Side-chain variants of a minibinder against a deazaflavin-dependent oxidoreductase

The starting design was a 74-residue, three-helix minibinder, modelled mainly against one helix of its target, an Actinomycetes deazaflavin-dependent oxidoreductase of the nitroreductase family. Every structure and outcome here reflects how a prediction model saw the interface, and none was measured in a laboratory.

Target sequence: MERRTDRVMPPRYLASVNKVIVGLHRLGVPLPMQALTVPGRKSGVLRSTPVTPYEVDGRRYVVAGYAKSDWAKNARAAGRGELTRGRHRERVRLVALPVEERGRILREFPARVPRGVTMFLKAGTVANASPEAFAAAADRCAVFRIEPLD

Starting binder sequence: MSEQARKIIDSLLDALLAYSKGVSNGIPAGELVRENLAKAIYILKTGESYEDVDPEDYDFDEDLDKLFDWLESQ

Here is the predicted structure of the unmutated complex.
């Protein structure tokens, strides 16, 4: 995606990683991560990003460690997307949580998505790996509830 | 699945592993990711593995599309 206005362009290898994840999922190769596809908010071009949805109280959520990331902005604008896991494709609604609801979901992140914790630490989003530090990052993260779209 | 397709998929999985380790350790892994993608494309084009493939020889956007088209036909 060529997005040169007021944002940082992702590295070219990230776009390549997204293609590999989507392609291997479509071939039925089991992967631990899923791909979330949403349209770009300005271009309309479909964009895929690796995500690790996790459940809290029977509902599924995805987290962006930077609320201003391009995929989080696109997801918020579209309000919907497609999850791909292997050969399974699921159209979903993406409901952005207000700040006061994010902490409960974020505190579960280090136990549910341990591979993602280092990125939050290195980005300075959280002070440490504790559930409390993740909950305290509510104003800096985006959290979406995933709902079936039929 | 052919041996060529298996080798390609293994190289793609190695690229994802490199990406995942980079994320987990907070270090740049982009060149290693690109190296493993290039190896996968080399196997597509030649039928053989090669350790010293140059990522600069490939257009990953176009070449990965061709690679997955081929894999899906297998």
């Amino acid at each position: 995606m060529e997005r040169r206005t007021d944002r940082v362009m992702p590295p070219r290898y990230l776009a390549s990683v997204n293609k590999v994840i989507v392609g291997l999922h479509r071939l039925g190769v089991p992967l631990p991560m899923q791909a979330l596809t949403v349209p770009g908010r300005k271009s309309g071009v479909l964009r895929s990003t690796p995500v690790t949805p996790y459940e809290v109280d029977g509902r599924r959520y995805v987290v962006a460690g930077y609320a201003k990331s391009d995929w989080a902005k696109n997801a918020r604008a579209a309000g919907r997307g497609e999850l791909t896991r292997g050969r399974h494709r699921e159209r979903v609604r993406l409901v952005a949580l207000p700040v006061e609801e994010r902490g409960r979901i974020l505190r579960e992140f280090p136990a549910r998505v341990p591979r993602g914790v280092t990125m939050f630490l290195k980005a300075g989003t959280v002070a440490n790996a504790s559930p409390e530090a993740f909950a305290a990052a509510a104003d800096r993260c985006a959290v979406f509830r995933i709902e079936p779209l039929d | 699945m052919s041996e060529q397709a298996r080798k390609i998929i293994d190289s793609l999985l190695d690229a994802l592993l490199a990406y995942s380790k980079g994320v987990s350790n907070g270090i740049p892994a982009g060149e290693l990711v690109r190296e493993n993608l290039a190896k996968a494309i080399y196997i597509l084009k030649t039928g053989e593995s090669y350790e010293d493939v140059d990522p600069e020889d490939y257009d990953f956007d176009e070449d990965l599309d061709k690679l997955f088209d081929w894999l899906e036909s297998q």

The binder's first helix laid Ile9, Leu12, Leu13, Leu16 and Tyr19 along a hydrophobic stripe of target residues: Tyr13, Leu14, Val17, Val20, Ile21 and Leu24. Its second helix touched target Tyr13, while its third set Phe68 against the stripe and paired Asp61 and Asp65 with target Lys19.

Step 1 changed binder Asp61 to Glu, where the aspartate had a salt bridge and a backbone hydrogen bond with target Lys19. The variant was predicted to bind more tightly and became the current lead. Glu61 kept only the hydrogen bond, so these contacts did not explain the gain.

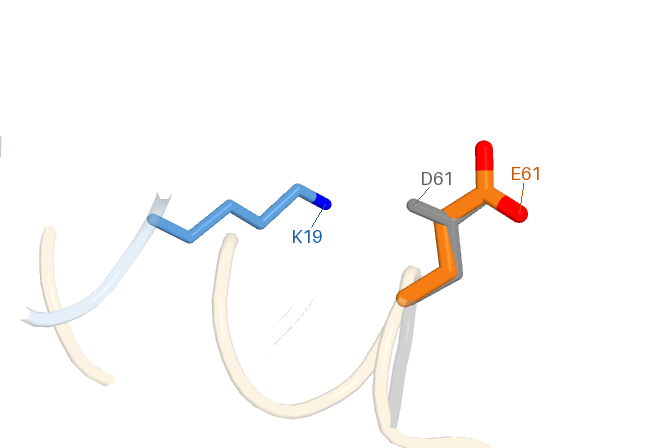
Asp61 to Glu beside target Lys19, with the old side chain in gray laid onto the new pose, the new one in orange and the target in blue. The close-ups each come from a single predicted structure, whose polar contacts are dashed; the text counts only contacts that most of the models share.

Step 2 paired Leu12 to Val with Leu13 to Phe in the first helix. In the current lead, Leu12 touched target Val20 and Leu24, and Leu13 touched target Leu24, Pro32 and Arg115. The pair was computed to be strongly unfavorable, with no reliable placement of the binder. Valine's shorter reach or phenylalanine's bulk could have spoiled the fit.

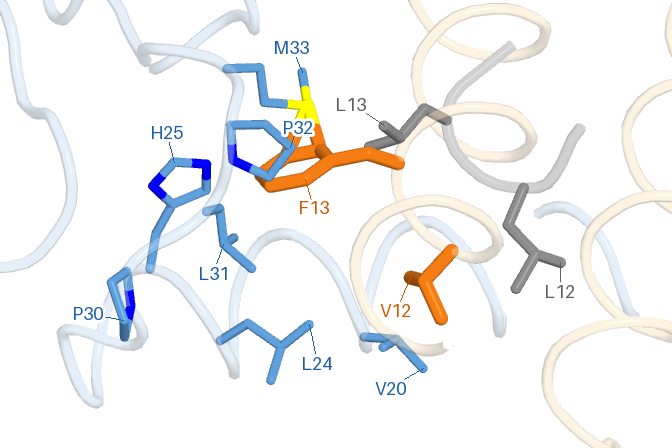
Leu12 to Val and Leu13 to Phe near target Val20, Leu24 and Pro32.

Step 3 combined Lys21 to Phe in the first helix with Ile27 to Asp in the following loop. Neither original residue had a consistent target partner. Much weaker binding was predicted, and the pose became uncertain. A charge replacing isoleucine may have disturbed the loop, though neither mutation was tested alone.

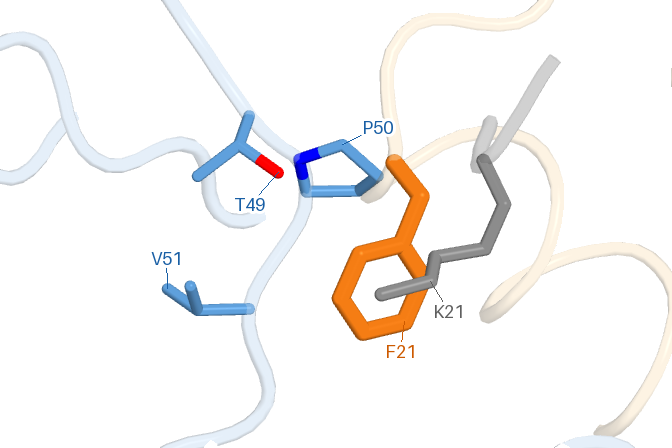
Lys21 to Phe, overlaid on the earlier pose near target Thr49, Pro50 and Val51.

In step 4, Leu12 to Trp enlarged the side chain resting on target Val20 and Leu24. This was expected to reduce affinity sharply. No dependable complex emerged, suggesting that the rigid indole was too large for this part of the stripe.

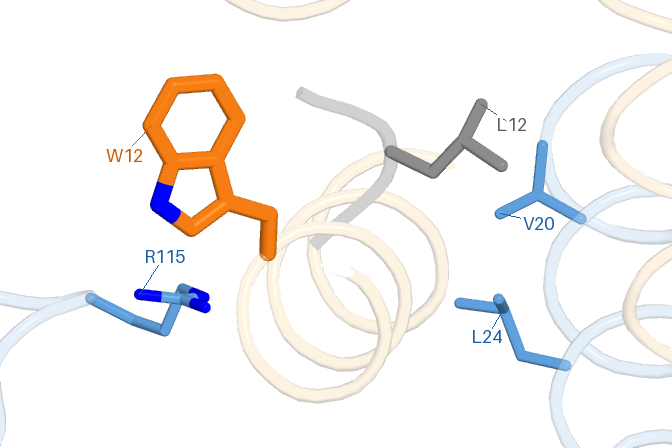
Leu12 to Trp on the earlier pose, with target Val20, Leu24 and Arg115.

Step 5 changed Pro28 to Ser, at a loop position with no lasting target contact. The variant was predicted to bind far more weakly and could not be placed with confidence. Contacts offered no explanation, but proline's restricted backbone may have helped orient the neighboring helices.

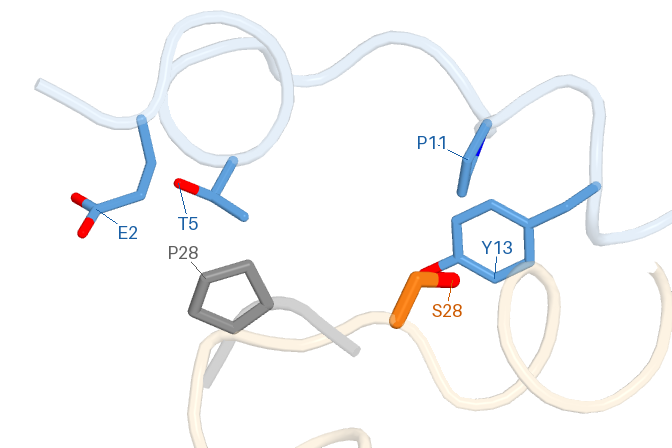
Pro28 to Ser on the earlier pose, near target Thr5, Pro11 and Tyr13.

Step 6 joined Ser24 to Gly, late in the first helix, with Leu32 to Glu in the second. The serine had touched target Pro50, and the leucine target Lys122. Together they were computed to be highly unfavorable, leaving the binding mode unresolved. Glycine may have loosened the helix, or glutamate may have cost packing despite its charge complementing the lysine.

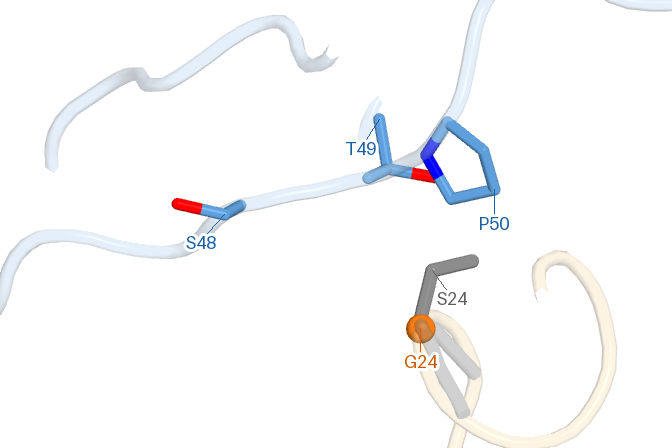
Ser24 to Gly beside target Ser48, Thr49 and Pro50.

Step 7 introduced Leu17 to Phe and Lys21 to Phe in the first helix. Leu17 had rested on target Arg115, while Lys21 had no regular partner. The pair was expected to enhance affinity and was carried forward. Phe17 reached target Pro32, Met33, Val113, Arg115 and Gly116, and Phe21 covered target Met119, Phe120 and Ala123. Binder Asn25 also gained a hydrogen bond to the backbone of target Tyr66. Burying a second hydrophobic patch probably helped, although the credit could not be divided. Phe21 was evidently acceptable here, which pointed toward Asp27 as the problem in step 3.

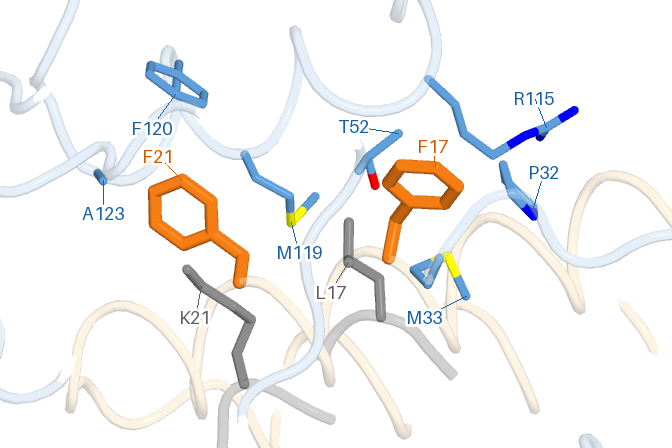
Leu17 to Phe and Lys21 to Phe among target Pro32, Met33, Arg115, Met119, Phe120 and Ala123.

Step 8 made Asp10 to Ile and Phe21 to Tyr along the same helix. Asp10 had a salt bridge and a backbone hydrogen bond with target Arg115, and Phe21 lay on the target's Met119 patch. The prediction was for much weaker binding, without a trustworthy pose. Losing the charge pair and burying a hydroxyl were both plausible causes.

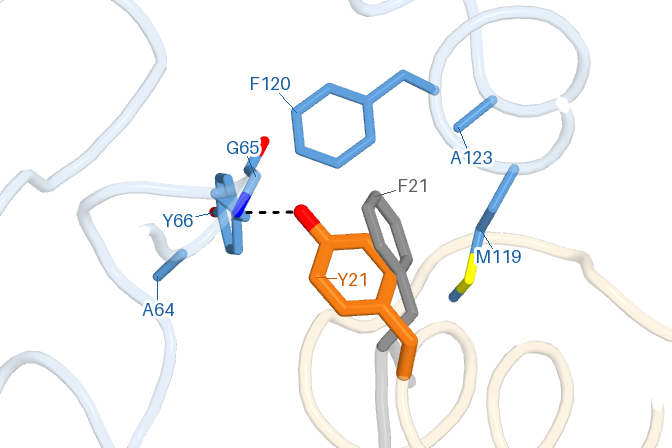
Phe21 to Tyr near target Tyr66, Met119, Phe120 and Ala123.

Step 9 altered only that partner of target Arg115, changing Asp10 to Tyr. A large reduction in affinity was expected, and the binder found no well-defined position. The neutral ring probably could not substitute for a carboxylate paired with arginine.

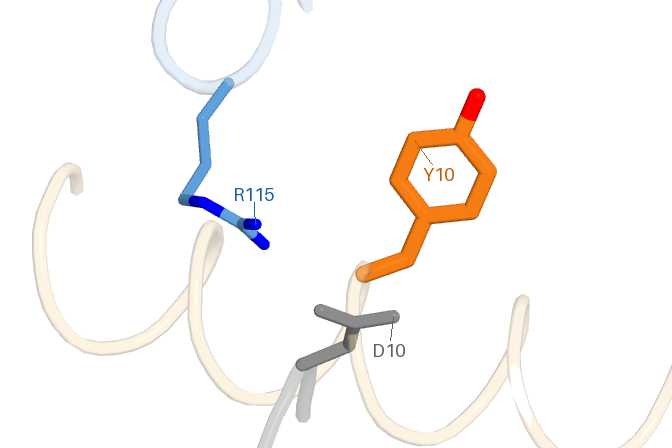
Asp10 to Tyr on the earlier pose, beside target Arg115.

In step 10, Leu32 to Ile reshaped a side chain lying against target Met119 and Lys122. Predicted binding was about the same, and the current lead stayed. Isoleucine kept both contacts, consistent with its similar size and hydrophobicity.

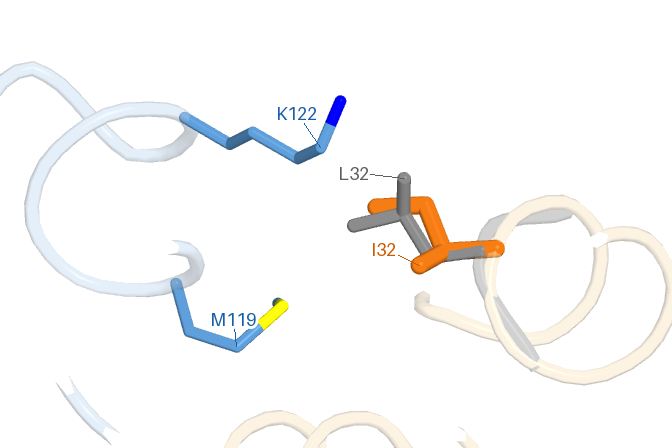
Leu32 to Ile with target Met119 and Lys122.

Step 11, Asp14 to Ala, replaced the first helix's other salt-bridge partner for target Arg115. It was computed to be very unfavorable, and the docking became unreliable. Since alanine suits helices well, the missing charge was the likelier cause.

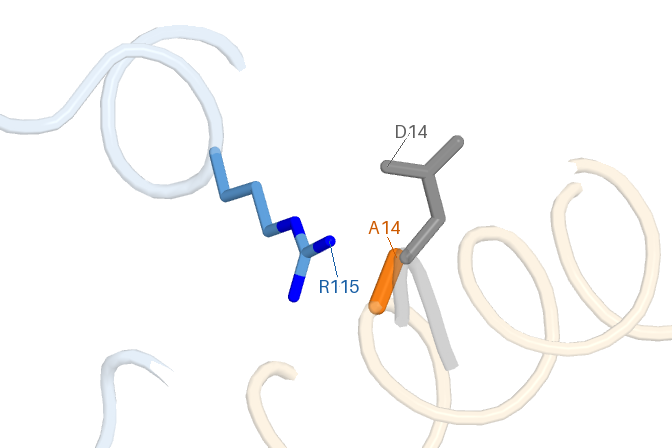
Asp14 to Ala beside target Arg115.

Step 12 changed Gly30 to Ser at the start of the second helix, where the glycine made a backbone hydrogen bond to target Tyr13. Affinity was expected to be essentially unchanged, and the mutation was not kept. Serine packed against the tyrosine instead, perhaps an even exchange.

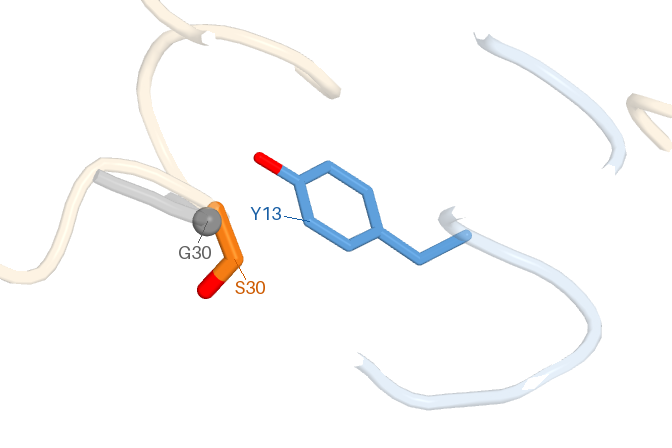
Gly30 to Ser next to target Tyr13.

Step 13 combined Phe17 to Met with Leu32 to Gln. Phe17 had spanned the target surface around Pro32 and Arg115, and Leu32 had touched target Met119 and Lys122. Predicted to bind more tightly, this variant became the current lead. Met17 retained target Pro32, Arg115 and Gly116 but gave up Met33 and Val113. Gln32 preserved both packing contacts and added a hydrogen bond to target Lys122. That bond or methionine's flexibility may have helped, but contacts also shifted elsewhere and neither mutation was isolated.

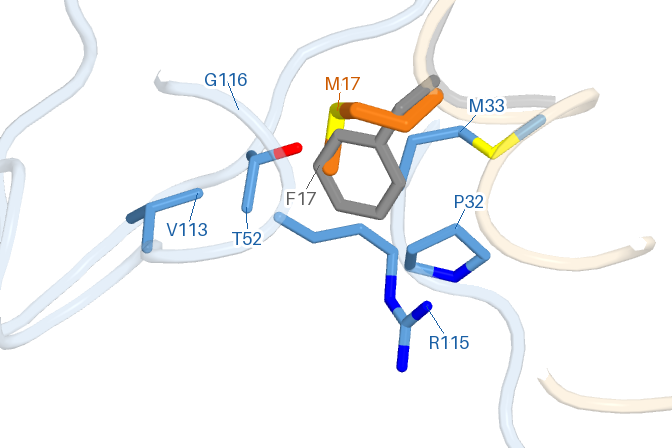
Phe17 to Met among target Pro32, Met33, Val113, Arg115 and Gly116.

Step 14 changed Phe68 to Arg in the third helix, where the ring then lay over target Ser16, Lys19 and Val20. This was expected to reduce affinity greatly. Arginine made no persistent target contact, probably because a positive side chain suited neither the valine nor the neighboring lysine.

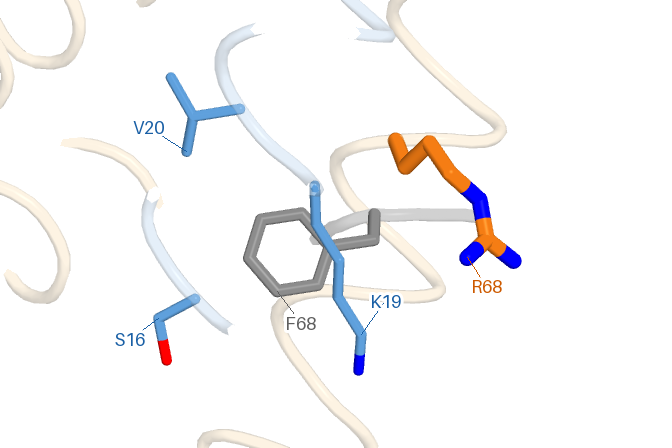
Phe68 to Arg near target Ser16, Lys19 and Val20.

Step 15 brought Ser20 to Trp and Val23 to Leu into the first helix. Both original residues touched target Pro50, and the serine also met target Met33. The combination was computed to be unfavorable. Trp20 added target Leu31 and Pro32, but Leu23 only grazed the target's Pro50, and binder Leu16 and Phe21 each lost a contact. The extra bulk may have displaced neighboring packing.

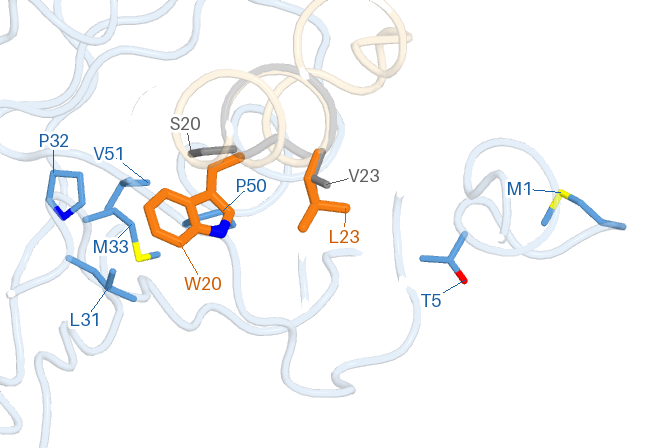
Ser20 to Trp and Val23 to Leu with target Leu31, Pro32, Met33 and Pro50.

In step 16, Leu12 to Met again varied the residue facing target Val20 and Leu24. Tighter binding was predicted, and the mutation joined the current lead. Methionine kept both partners, while binder Glu61 and Leu64 gained contacts with target Lys19 and some contacts elsewhere disappeared. An unbranched, flexible chain may have settled onto the stripe better than leucine, without tryptophan's bulk.

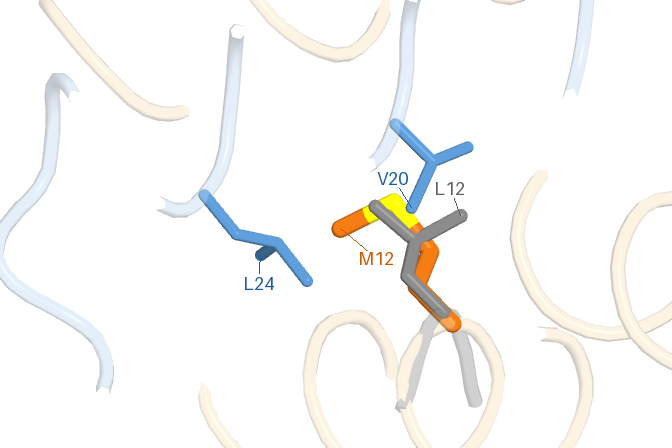
Leu12 to Met against target Val20 and Leu24.

Step 17, Asp10 to Glu, lengthened an acid paired with target Arg115. The variant was predicted to bind far more weakly, and no convincing pose remained. Because the charge was preserved, this position seemed to depend on aspartate's particular geometry.

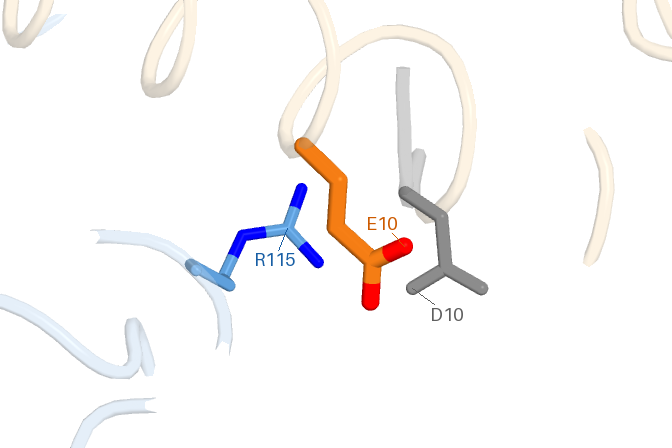
Asp10 to Glu beside target Arg115.

Step 18 changed Ala18 to Gln, where the first helix met target Met119. It was computed to be strongly unfavorable. Glutamine still touched that methionine, but binder Gln32 lost it, and binder Phe21 traded target Ala123 for Phe109 and Val113. The longer side chain probably crowded a close fit.

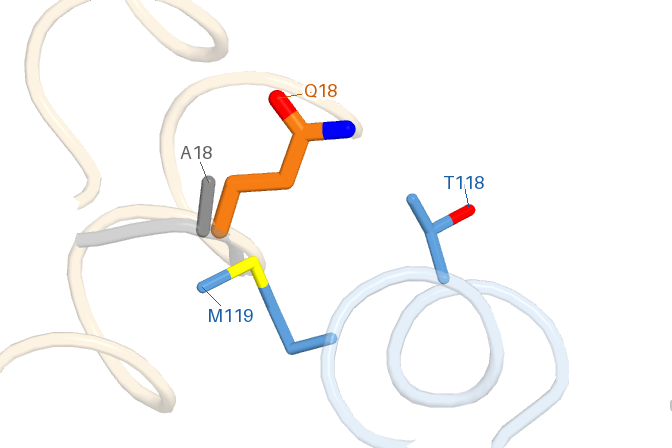
Ala18 to Gln near target Thr118 and Met119.

Step 19 paired Val33 to Leu in the second helix with Glu72 to Asp in the third. Val33 had touched target Met9, and Glu72 had formed a salt bridge with target Arg26. The pair was expected to reduce affinity. The pose shifted, with Leu33 meeting target Tyr13 and Val17 and Asp72 scarcely reaching the arginine. Either the larger hydrophobe or the shorter acid could have been responsible.

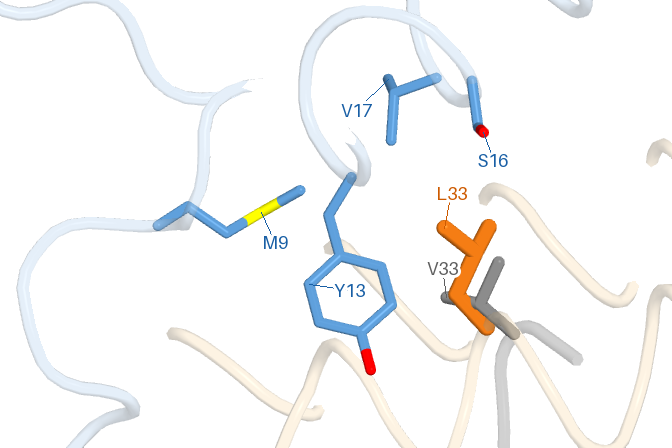
Val33 to Leu among target Met9, Tyr13, Ser16 and Val17.

The best design overall came from step 16 and was predicted to bind far more tightly than the start, with a confidently modelled interface. Its net mutations were Leu12 to Met, Leu17 to Met, Lys21 to Phe, Leu32 to Gln and Asp61 to Glu.

Final binder sequence: MSEQARKIIDSMLDALMAYSFGVSNGIPAGEQVRENLAKAIYILKTGESYEDVDPEDYDFEEDLDKLFDWLESQ

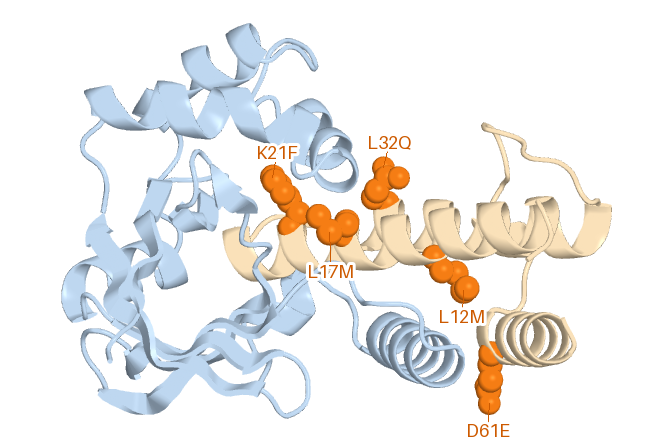
The final complex, with the target in pale blue, the binder in pale orange and side chains that differ from the start as orange spheres.

The predictions favored a binder covering two hydrophobic areas. The target stripe around Val20 and Leu24 took aliphatic side chains at binder positions 9, 12 and 16, with methionine best among those tried at 12, plus the ring of Phe68. The target patch around Met119 took binder Phe21 beside a small Ala18. Between them, binder Met17 lay on target Pro32 and Arg115. The favored polar partners were aspartates at binder positions 10 and 14 for target Arg115, Glu61 for target Lys19 and, on evidence from paired mutations only, Gln32 for target Lys122 and Glu72 for target Arg26.

On the binder, the predictions argued against replacing either aspartate, even with glutamate at 10, and against tryptophan at 12, glutamine at 18, arginine at 68 or serine in place of Pro28. Added bulk at 13, 20, 23 and 33, tyrosine at 21, glycine at 24 and acids at 27 and 32 were also suspect, though each was tested only in combination.